The starting design was an antibody Fv that sat across a group of strands and a connecting loop on a gamma-glutamylcyclotransferase family protein from Paenibacillus. The structures and effects described here were all computed, with each design judged at its predicted interface, and none was measured. Numbering is sequential along each chain.

Target: MRNEKTHLLFVYGTLRLGESNHGLLEGSRCAVPEACIEGTLVDTGYGYPAVRQGTGRVYGEIYEIDEETLRRIDALEDYYGPGDPRNLYERVQTTAGTDRGDIPVLAYVSDRFAGASPIPSGDWRQYRKAKTS

Starting design: VH: EVQLQQSGAELVKPGASVKLSCTASGFSLADSYIHWVKQRPEQGLEWIGRIDTLDGKTKYDPKFQGKATITADTSSNSAYLQLSSLTSEDTAVYYCSRREFFTQRSYWGQGTLVTVSA VL: DIQMTQSPSSLSASLGGKVTITCKASQDIYNALAWYQHKPGKGPRLLIHYASTSAPGIPSRFSGSGSGRDYSFSISNLEPEDIATYYCLQSLDGYTFGGGTKLEIK

The two are predicted to dock like this:
Amino acid sequence: MRNEKTHLLFVYGTLRLGESNHGLLEGSRCAVPEACIEGTLVDTGYGYPAVRQGTGRVYGEIYEIDEETLRRIDALEDYYGPGDPRNLYERVQTTAGTDRGDIPVLAYVSDRFAGASPIPSGDWRQYRKAKTS
Amino acid sequence: EVQLQQSGAELVKPGASVKLSCTASGFSLADSYIHWVKQRPEQGLEWIGRIDTLDGKTKYDPKFQGKATITADTSSNSAYLQLSSLTSEDTAVYYCSRREFFTQRSYWGQGTLVTVSA
Amino acid sequence: DIQMTQSPSSLSASLGGKVTITCKASQDIYNALAWYQHKPGKGPRLLIHYASTSAPGIPSRFSGSGSGRDYSFSISNLEPEDIATYYCLQSLDGYTFGGGTKLEIK
């Protein structure tokens, strides 16, 4: 179908290249391999991170995805629609900073983990590697 | 309140250099993208460049490569635009700007007039 | 280099009316487009980001639309304070302003 809509998704956790859920992005183009958004990265304690409101930097990647891929990632993130009380993560529109420009992106963020430990580097992949020794 | 406060107007001679400042109040310049924008009299806005204050990396519009140098000093919570080898084409108002990406708020300084006159 | 062609360069309109300004990018910019208002003696004011989303505190009479390479900005119910110059800005690769549209109200 010619009208398949595409989206730019910022990923910072298990969807990143080399992380456990990256397979959901197979077939999707990596539009920007190094990007950041504003927020506070936290370790949820369940083997995955979250971003909550904050002034820090969260590092990640931007992928161009189709509607089918977006629906699969919504399911992974337990997102049922805007403001749904069942949501573990909220899918929001924000801006990613890159070496080239400022890019509007979708991102999955959550305030459900208010007591979680901050990751000061803002980099889940770096943090996870440091933890696994 | 959050503000970007710019240095005062400059009257300078052709061939000289000038350094303009932009000081943040109400927020830290650390982890910021600070942009500089030029407006010549009766003309539109032109993007000059930006600095990432986290690591000091800059990006410039090709028209301003070699003309403009953007720096930041987090200890004074300020960013700077230096213009070299001034000509009449550099007579303009210069703005600094920061955009908060998550909140989508945009902050602009009041502008600094630079007049290049023999 | 992404070029932005903004039309028209000037407009004259009546109070309470509506105007539309367009910007065309030299390539697809994936809605990395903002609209700014600029008045003499003040810094620019962000009105619209992501092609169609209002910035905080911006009245709904300011609106944006478009995708790909073709973008539009409209002001409805024109008021005297809308006298200004309006610019689009692409931010996909570098940062490029459109040429501006000077709005006058007669």

Light CDR3 ran alongside the target from Arg100 to Ile103. Light Ser91 and Gly94 made backbone hydrogen bonds there, light Asp93 paired with target Arg100, and light Tyr95 hydrogen-bonded to target Asp102. Heavy Arg50, Asp52 and Arg98 formed salt bridges with target Asp102, Arg57 and Glu38, respectively. In heavy CDR3, Phe101 lay against target Thr95 and Asp102, and Phe102 against target Gln53.

The first mutant, heavy Tyr33His + light Ser91Asn, had far lower predicted affinity than the start. It could not be placed reliably on the target. Tyr33 had rested on target Gly97 and Ser91 had fitted against target Asp102, so a smaller, more polar ring or a bulkier amide could have disturbed the fit.

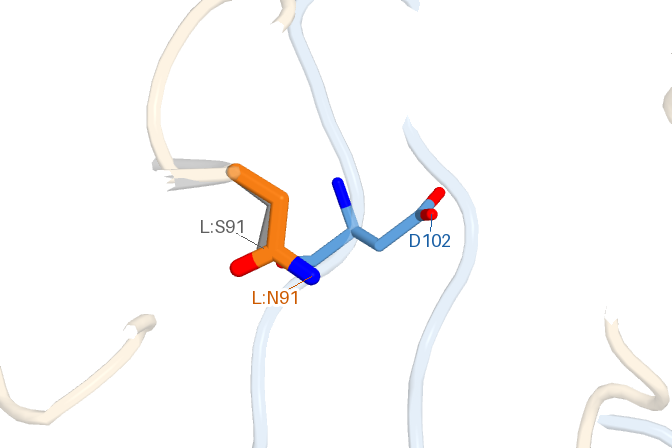
Light Ser91Asn overlaid on the earlier pose by target Asp102, with the old side chain gray, the new one orange and target residues blue. Each close-up shows one of several predicted models, with close polar atoms joined by dashes; the text goes by what most predictions agree on, which may be fewer bonds.

Heavy Leu54Val + heavy Phe102Trp was expected to enhance affinity and became the incumbent. Val54 kept the leucine's contact with target Arg57. Where Phe102 had reached only target Gln53, the tryptophan spread over Glu38, Gly39, Val51, Arg52, Gln53 and Val109, and its backbone hydrogen-bonded to Glu38. The broader ring was the likelier source of the gain, though the two mutations arrived together.

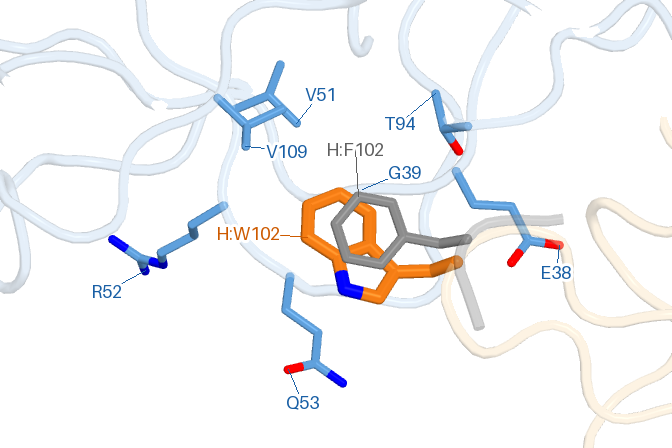
Heavy Phe102Trp among target Glu38, Gly39, Val51, Arg52, Gln53 and Val109.

With heavy Trp102Ser + light Tyr30Arg, predicted affinity was much lower, and no dependable binding mode emerged. Serine could hardly cover the surface the indole had occupied. Tyr30 had only grazed target Leu8, Glu64 and Pro104, so the arginine's part was harder to judge.

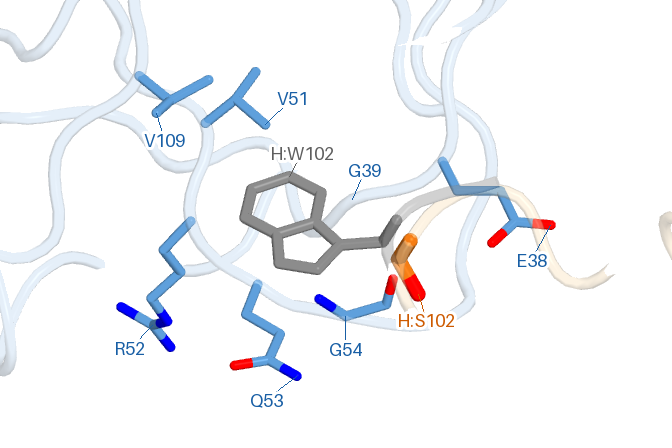
Heavy Trp102Ser overlaid on the earlier pose, near target Val51, Gln53 and Val109.

Heavy Phe101Tyr + light Asp93Thr was expected to reduce affinity sharply. The model left its placement uncertain. Threonine could not replace Asp93's salt bridge to target Arg100, and the added hydroxyl may have crowded a ring already lying against target Glu38, Thr95 and Asp102.

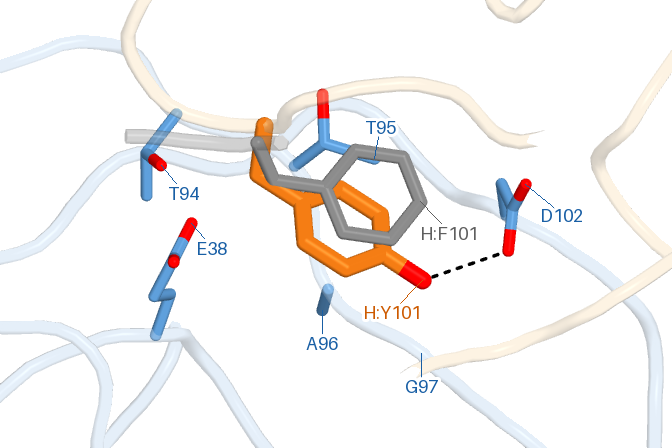
Heavy Phe101Tyr beside target Glu38, Thr95 and Asp102.

Predicted affinity for heavy Ser32Asp + heavy Arg50Ser was far lower than the incumbent's. No trustworthy complex was obtained. Ser32 had been marginal, just brushing target Arg57, whereas Arg50 had paired with target Asp102 and hydrogen-bonded to the backbone of Thr98 and Asp99. Losing that long, charged side chain seemed the more probable cause.

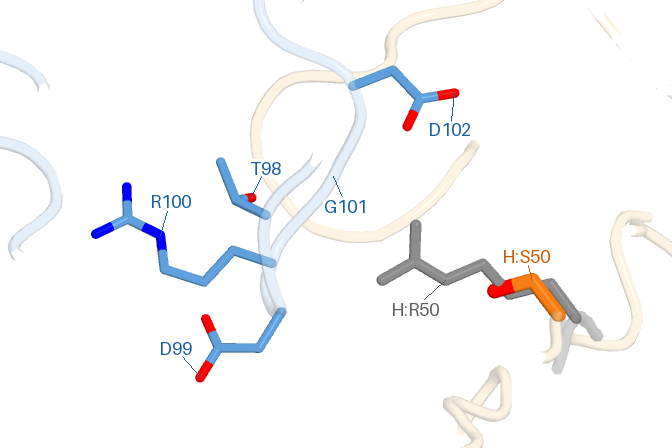
Heavy Arg50Ser facing target Thr98, Asp99 and Asp102.

Heavy Ala30Ser + heavy Trp102Phe gave much lower predicted affinity. Neither residue at heavy 30 made lasting contact with the target. The restored phenylalanine fell back to target Gln53 alone, without the wider coverage or the backbone bond to Glu38, which strengthened the inference that this site rewarded the larger ring.

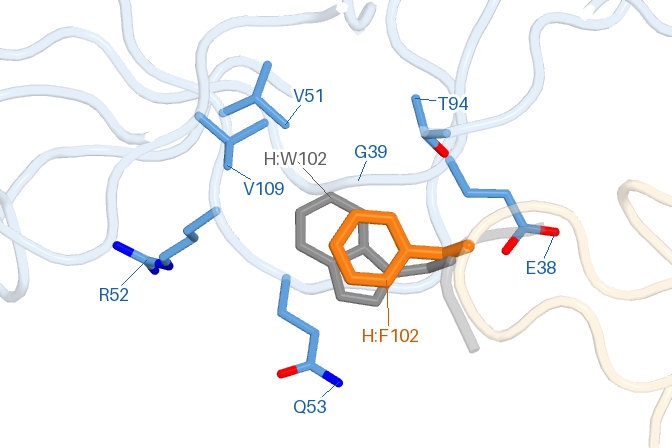
Heavy Trp102Phe with target Glu38, Val51, Gln53 and Val109.

Next, heavy Arg50Leu + light Tyr30Gly was expected to reduce affinity greatly. Its position on the target was unresolved. Leucine offered bulk but neither a charge for target Asp102 nor side-chain donors for the neighbouring backbone, while glycine removed Tyr30's glancing contacts.

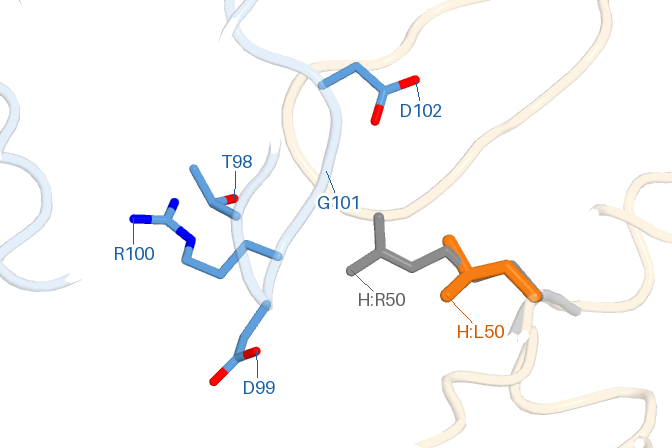
Heavy Arg50Leu overlaid on the earlier pose, opposite target Thr98, Asp99 and Asp102.

For heavy Ser32Gly + light Tyr95Val, predicted affinity was far lower, with no reliable docking. Tyr95 had covered target Gly101 and Asp102 and hydrogen-bonded to the latter. Valine had neither the reach nor the hydroxyl, which probably mattered more than Ser32's faint contact with target Arg57.

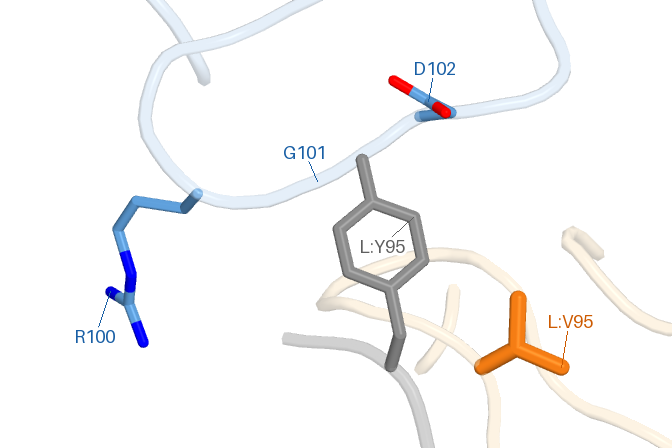
Light Tyr95Val near target Arg100, Gly101 and Asp102.

Heavy Asp31Gly + light Tyr95Leu also had much lower predicted affinity. Again the model settled on no clear arrangement. Asp31 had only skimmed target Arg57, so suspicion fell on Tyr95: a longer aliphatic side chain still could not hydrogen-bond to target Asp102.

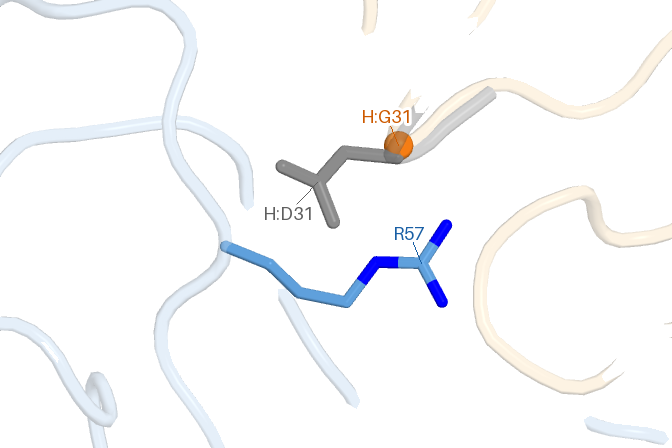
Heavy Asp31Gly overlaid on the earlier pose, next to target Arg57.

Light Ser91Leu + light Leu92Arg was expected to reduce affinity by a wide margin. The complex could not be modelled with confidence. Leucine at 91 lacked the hydroxyl and may have been too large for the close approach to target Asp102, while arginine put a charge where Leu92 had met the hydrophobic target Ile103.

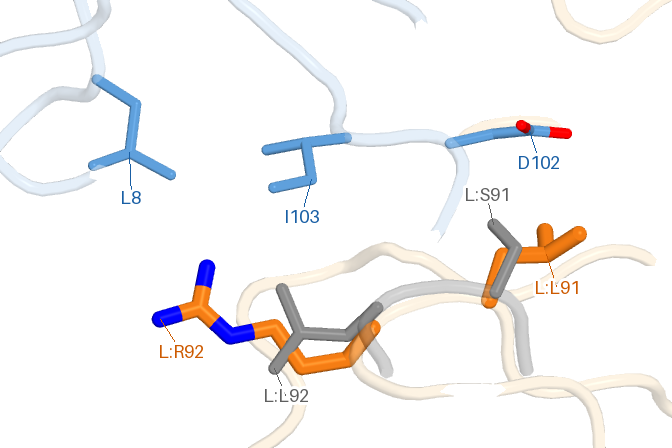
Light Ser91Leu and Leu92Arg overlaid on the earlier pose, with target Leu8, Asp102 and Ile103.

Light Tyr30Leu + light Ser91Thr had higher predicted affinity and took over as the incumbent. Leu30 settled against target Leu8, a hydrophobic pairing in place of the tyrosine's loose contacts. Thr91 kept the serine's hydrogen bonds to the backbone of target Asp102 while adding a methyl group. Elsewhere, light Tyr50 gained contact with target Thr94 and hydrogen bonds to the backbone of Thr94 and Thr95, so some of the benefit may have been indirect.

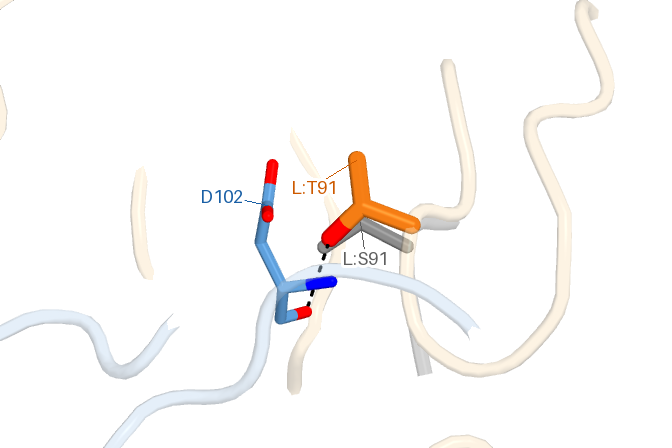
Light Ser91Thr against target Asp102.

Heavy Tyr33Phe + light Thr91Ser was expected to reduce affinity substantially. The ring at heavy 33 exchanged target Arg57 for Gly97 and Asp102, and Ser91 kept a hydrogen bond to Asp102 but lost the backbone-to-backbone one. The heavy Arg98 salt bridge to target Glu38 disappeared, as did heavy Phe101's backbone bond to Glu38 and its contact with Asp102. Heavy Asp31 gained bonds to target Gly56 and Arg57 but came close to the like-charged Glu38. Since serine had served at light 91 before, the missing tyrosine hydroxyl may have contributed to this shift.

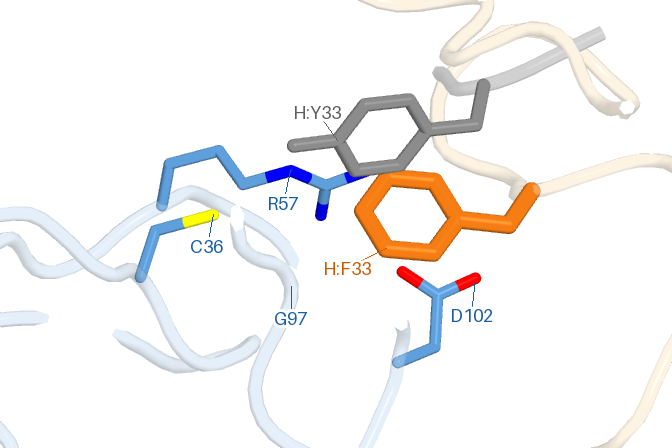
Heavy Tyr33Phe among target Cys36, Arg57, Gly97 and Asp102.

Predicted affinity was far lower for heavy Trp102Gly + light Thr91Tyr. No convincing placement was found. Glycine stripped away the indole lying over target Val51 and Val109, and tyrosine probably overfilled the space beside target Asp102.

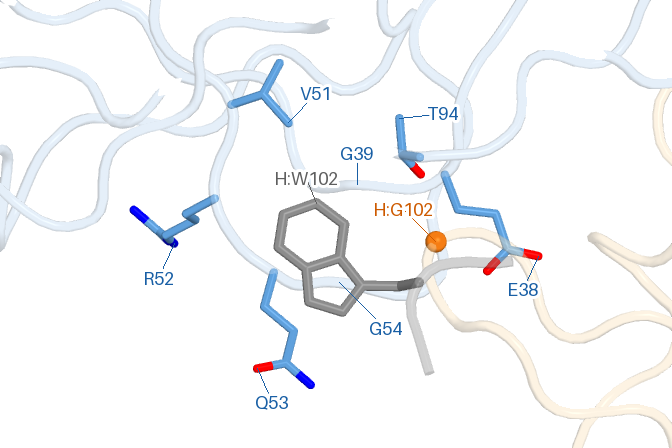
Heavy Trp102Gly overlaid on the earlier pose, by target Glu38, Val51 and Gln53.

Heavy Phe101Arg + heavy Trp102Ser was expected to reduce affinity severely. Its binding mode remained undetermined. Arginine might seem a match for the nearby target Glu38 and Asp102, but any attraction apparently could not make up for removing both aromatic rings.

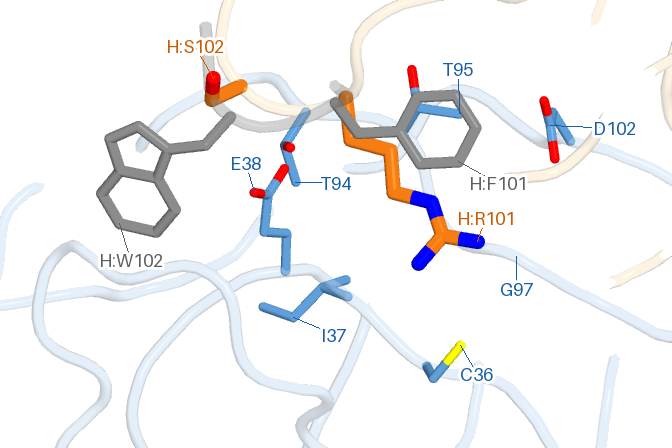
Heavy Phe101Arg and Trp102Ser near target Glu38, Thr95 and Asp102.

With heavy Arg99Lys + light Asn31Val, predicted affinity was higher, and the mutant became the incumbent. Asn31 had scarcely reached target Pro104, whereas valine sat against it, a nonpolar side chain suited to the proline ring. Lys99 stayed peripheral, brushing target Glu38 where arginine had brushed Glu38 and Thr95, and heavy Asp31 gained contact with target Arg57. The valine offered the simplest explanation, but was not tested alone.

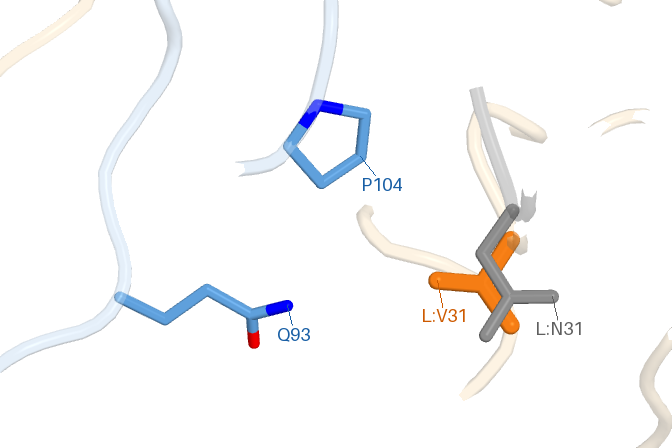
Light Asn31Val beside target Gln93 and Pro104.

That mutant was the best overall, with a confidently modelled interface and far higher predicted affinity than the start. It carried heavy Leu54Val + Arg99Lys + Phe102Trp and light Tyr30Leu + Asn31Val + Ser91Thr.

Final design: VH: EVQLQQSGAELVKPGASVKLSCTASGFSLADSYIHWVKQRPEQGLEWIGRIDTVDGKTKYDPKFQGKATITADTSSNSAYLQLSSLTSEDTAVYYCSRKEFWTQRSYWGQGTLVTVSA VL: DIQMTQSPSSLSASLGGKVTITCKASQDILVALAWYQHKPGKGPRLLIHYASTSAPGIPSRFSGSGSGRDYSFSISNLEPEDIATYYCLQTLDGYTFGGGTKLEIK

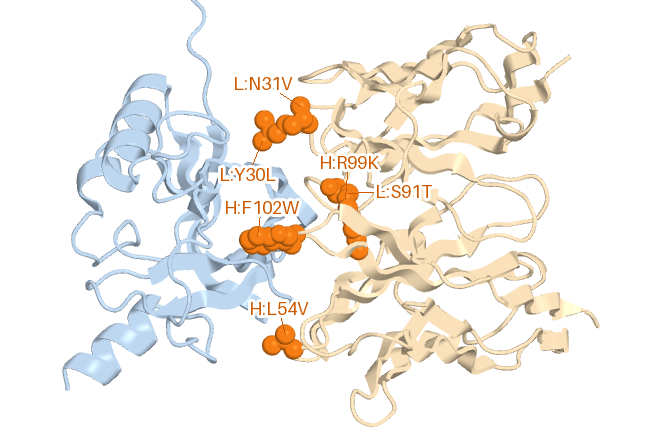
The final complex, with the target pale blue, the binder pale orange and the side chains that differ from the start as orange spheres.

The predictions favored a binder that combined a close polar fit around target Asp102 with broad aromatic coverage nearby. Asp102 was best met by arginine at heavy 50, tyrosine at light 95 and a small hydroxyl residue at light 91, threonine in the best design. Heavy 102 favored tryptophan over the target's Val51 to Gln53 stretch and Val109, supported by phenylalanine at heavy 101 and tyrosine at heavy 33. Target Glu38, Arg57 and Arg100 kept oppositely charged partners in heavy Arg98, heavy Asp52 and light Asp93, while light Tyr50 bonded to target Thr94 and Thr95. Modest aliphatic side chains suited light 31 and 92, against target Pro104 and Ile103, and perhaps light 30, though its Leu8 contact was not evident in the final model.

Because mutations always came in pairs, each preference remains an inference. On that footing, the predictions argued against shrinking heavy 102, enlarging light 91 beyond threonine, replacing the aromatics at heavy 33, heavy 101 or light 95, and removing the charge at heavy 50 or light 93.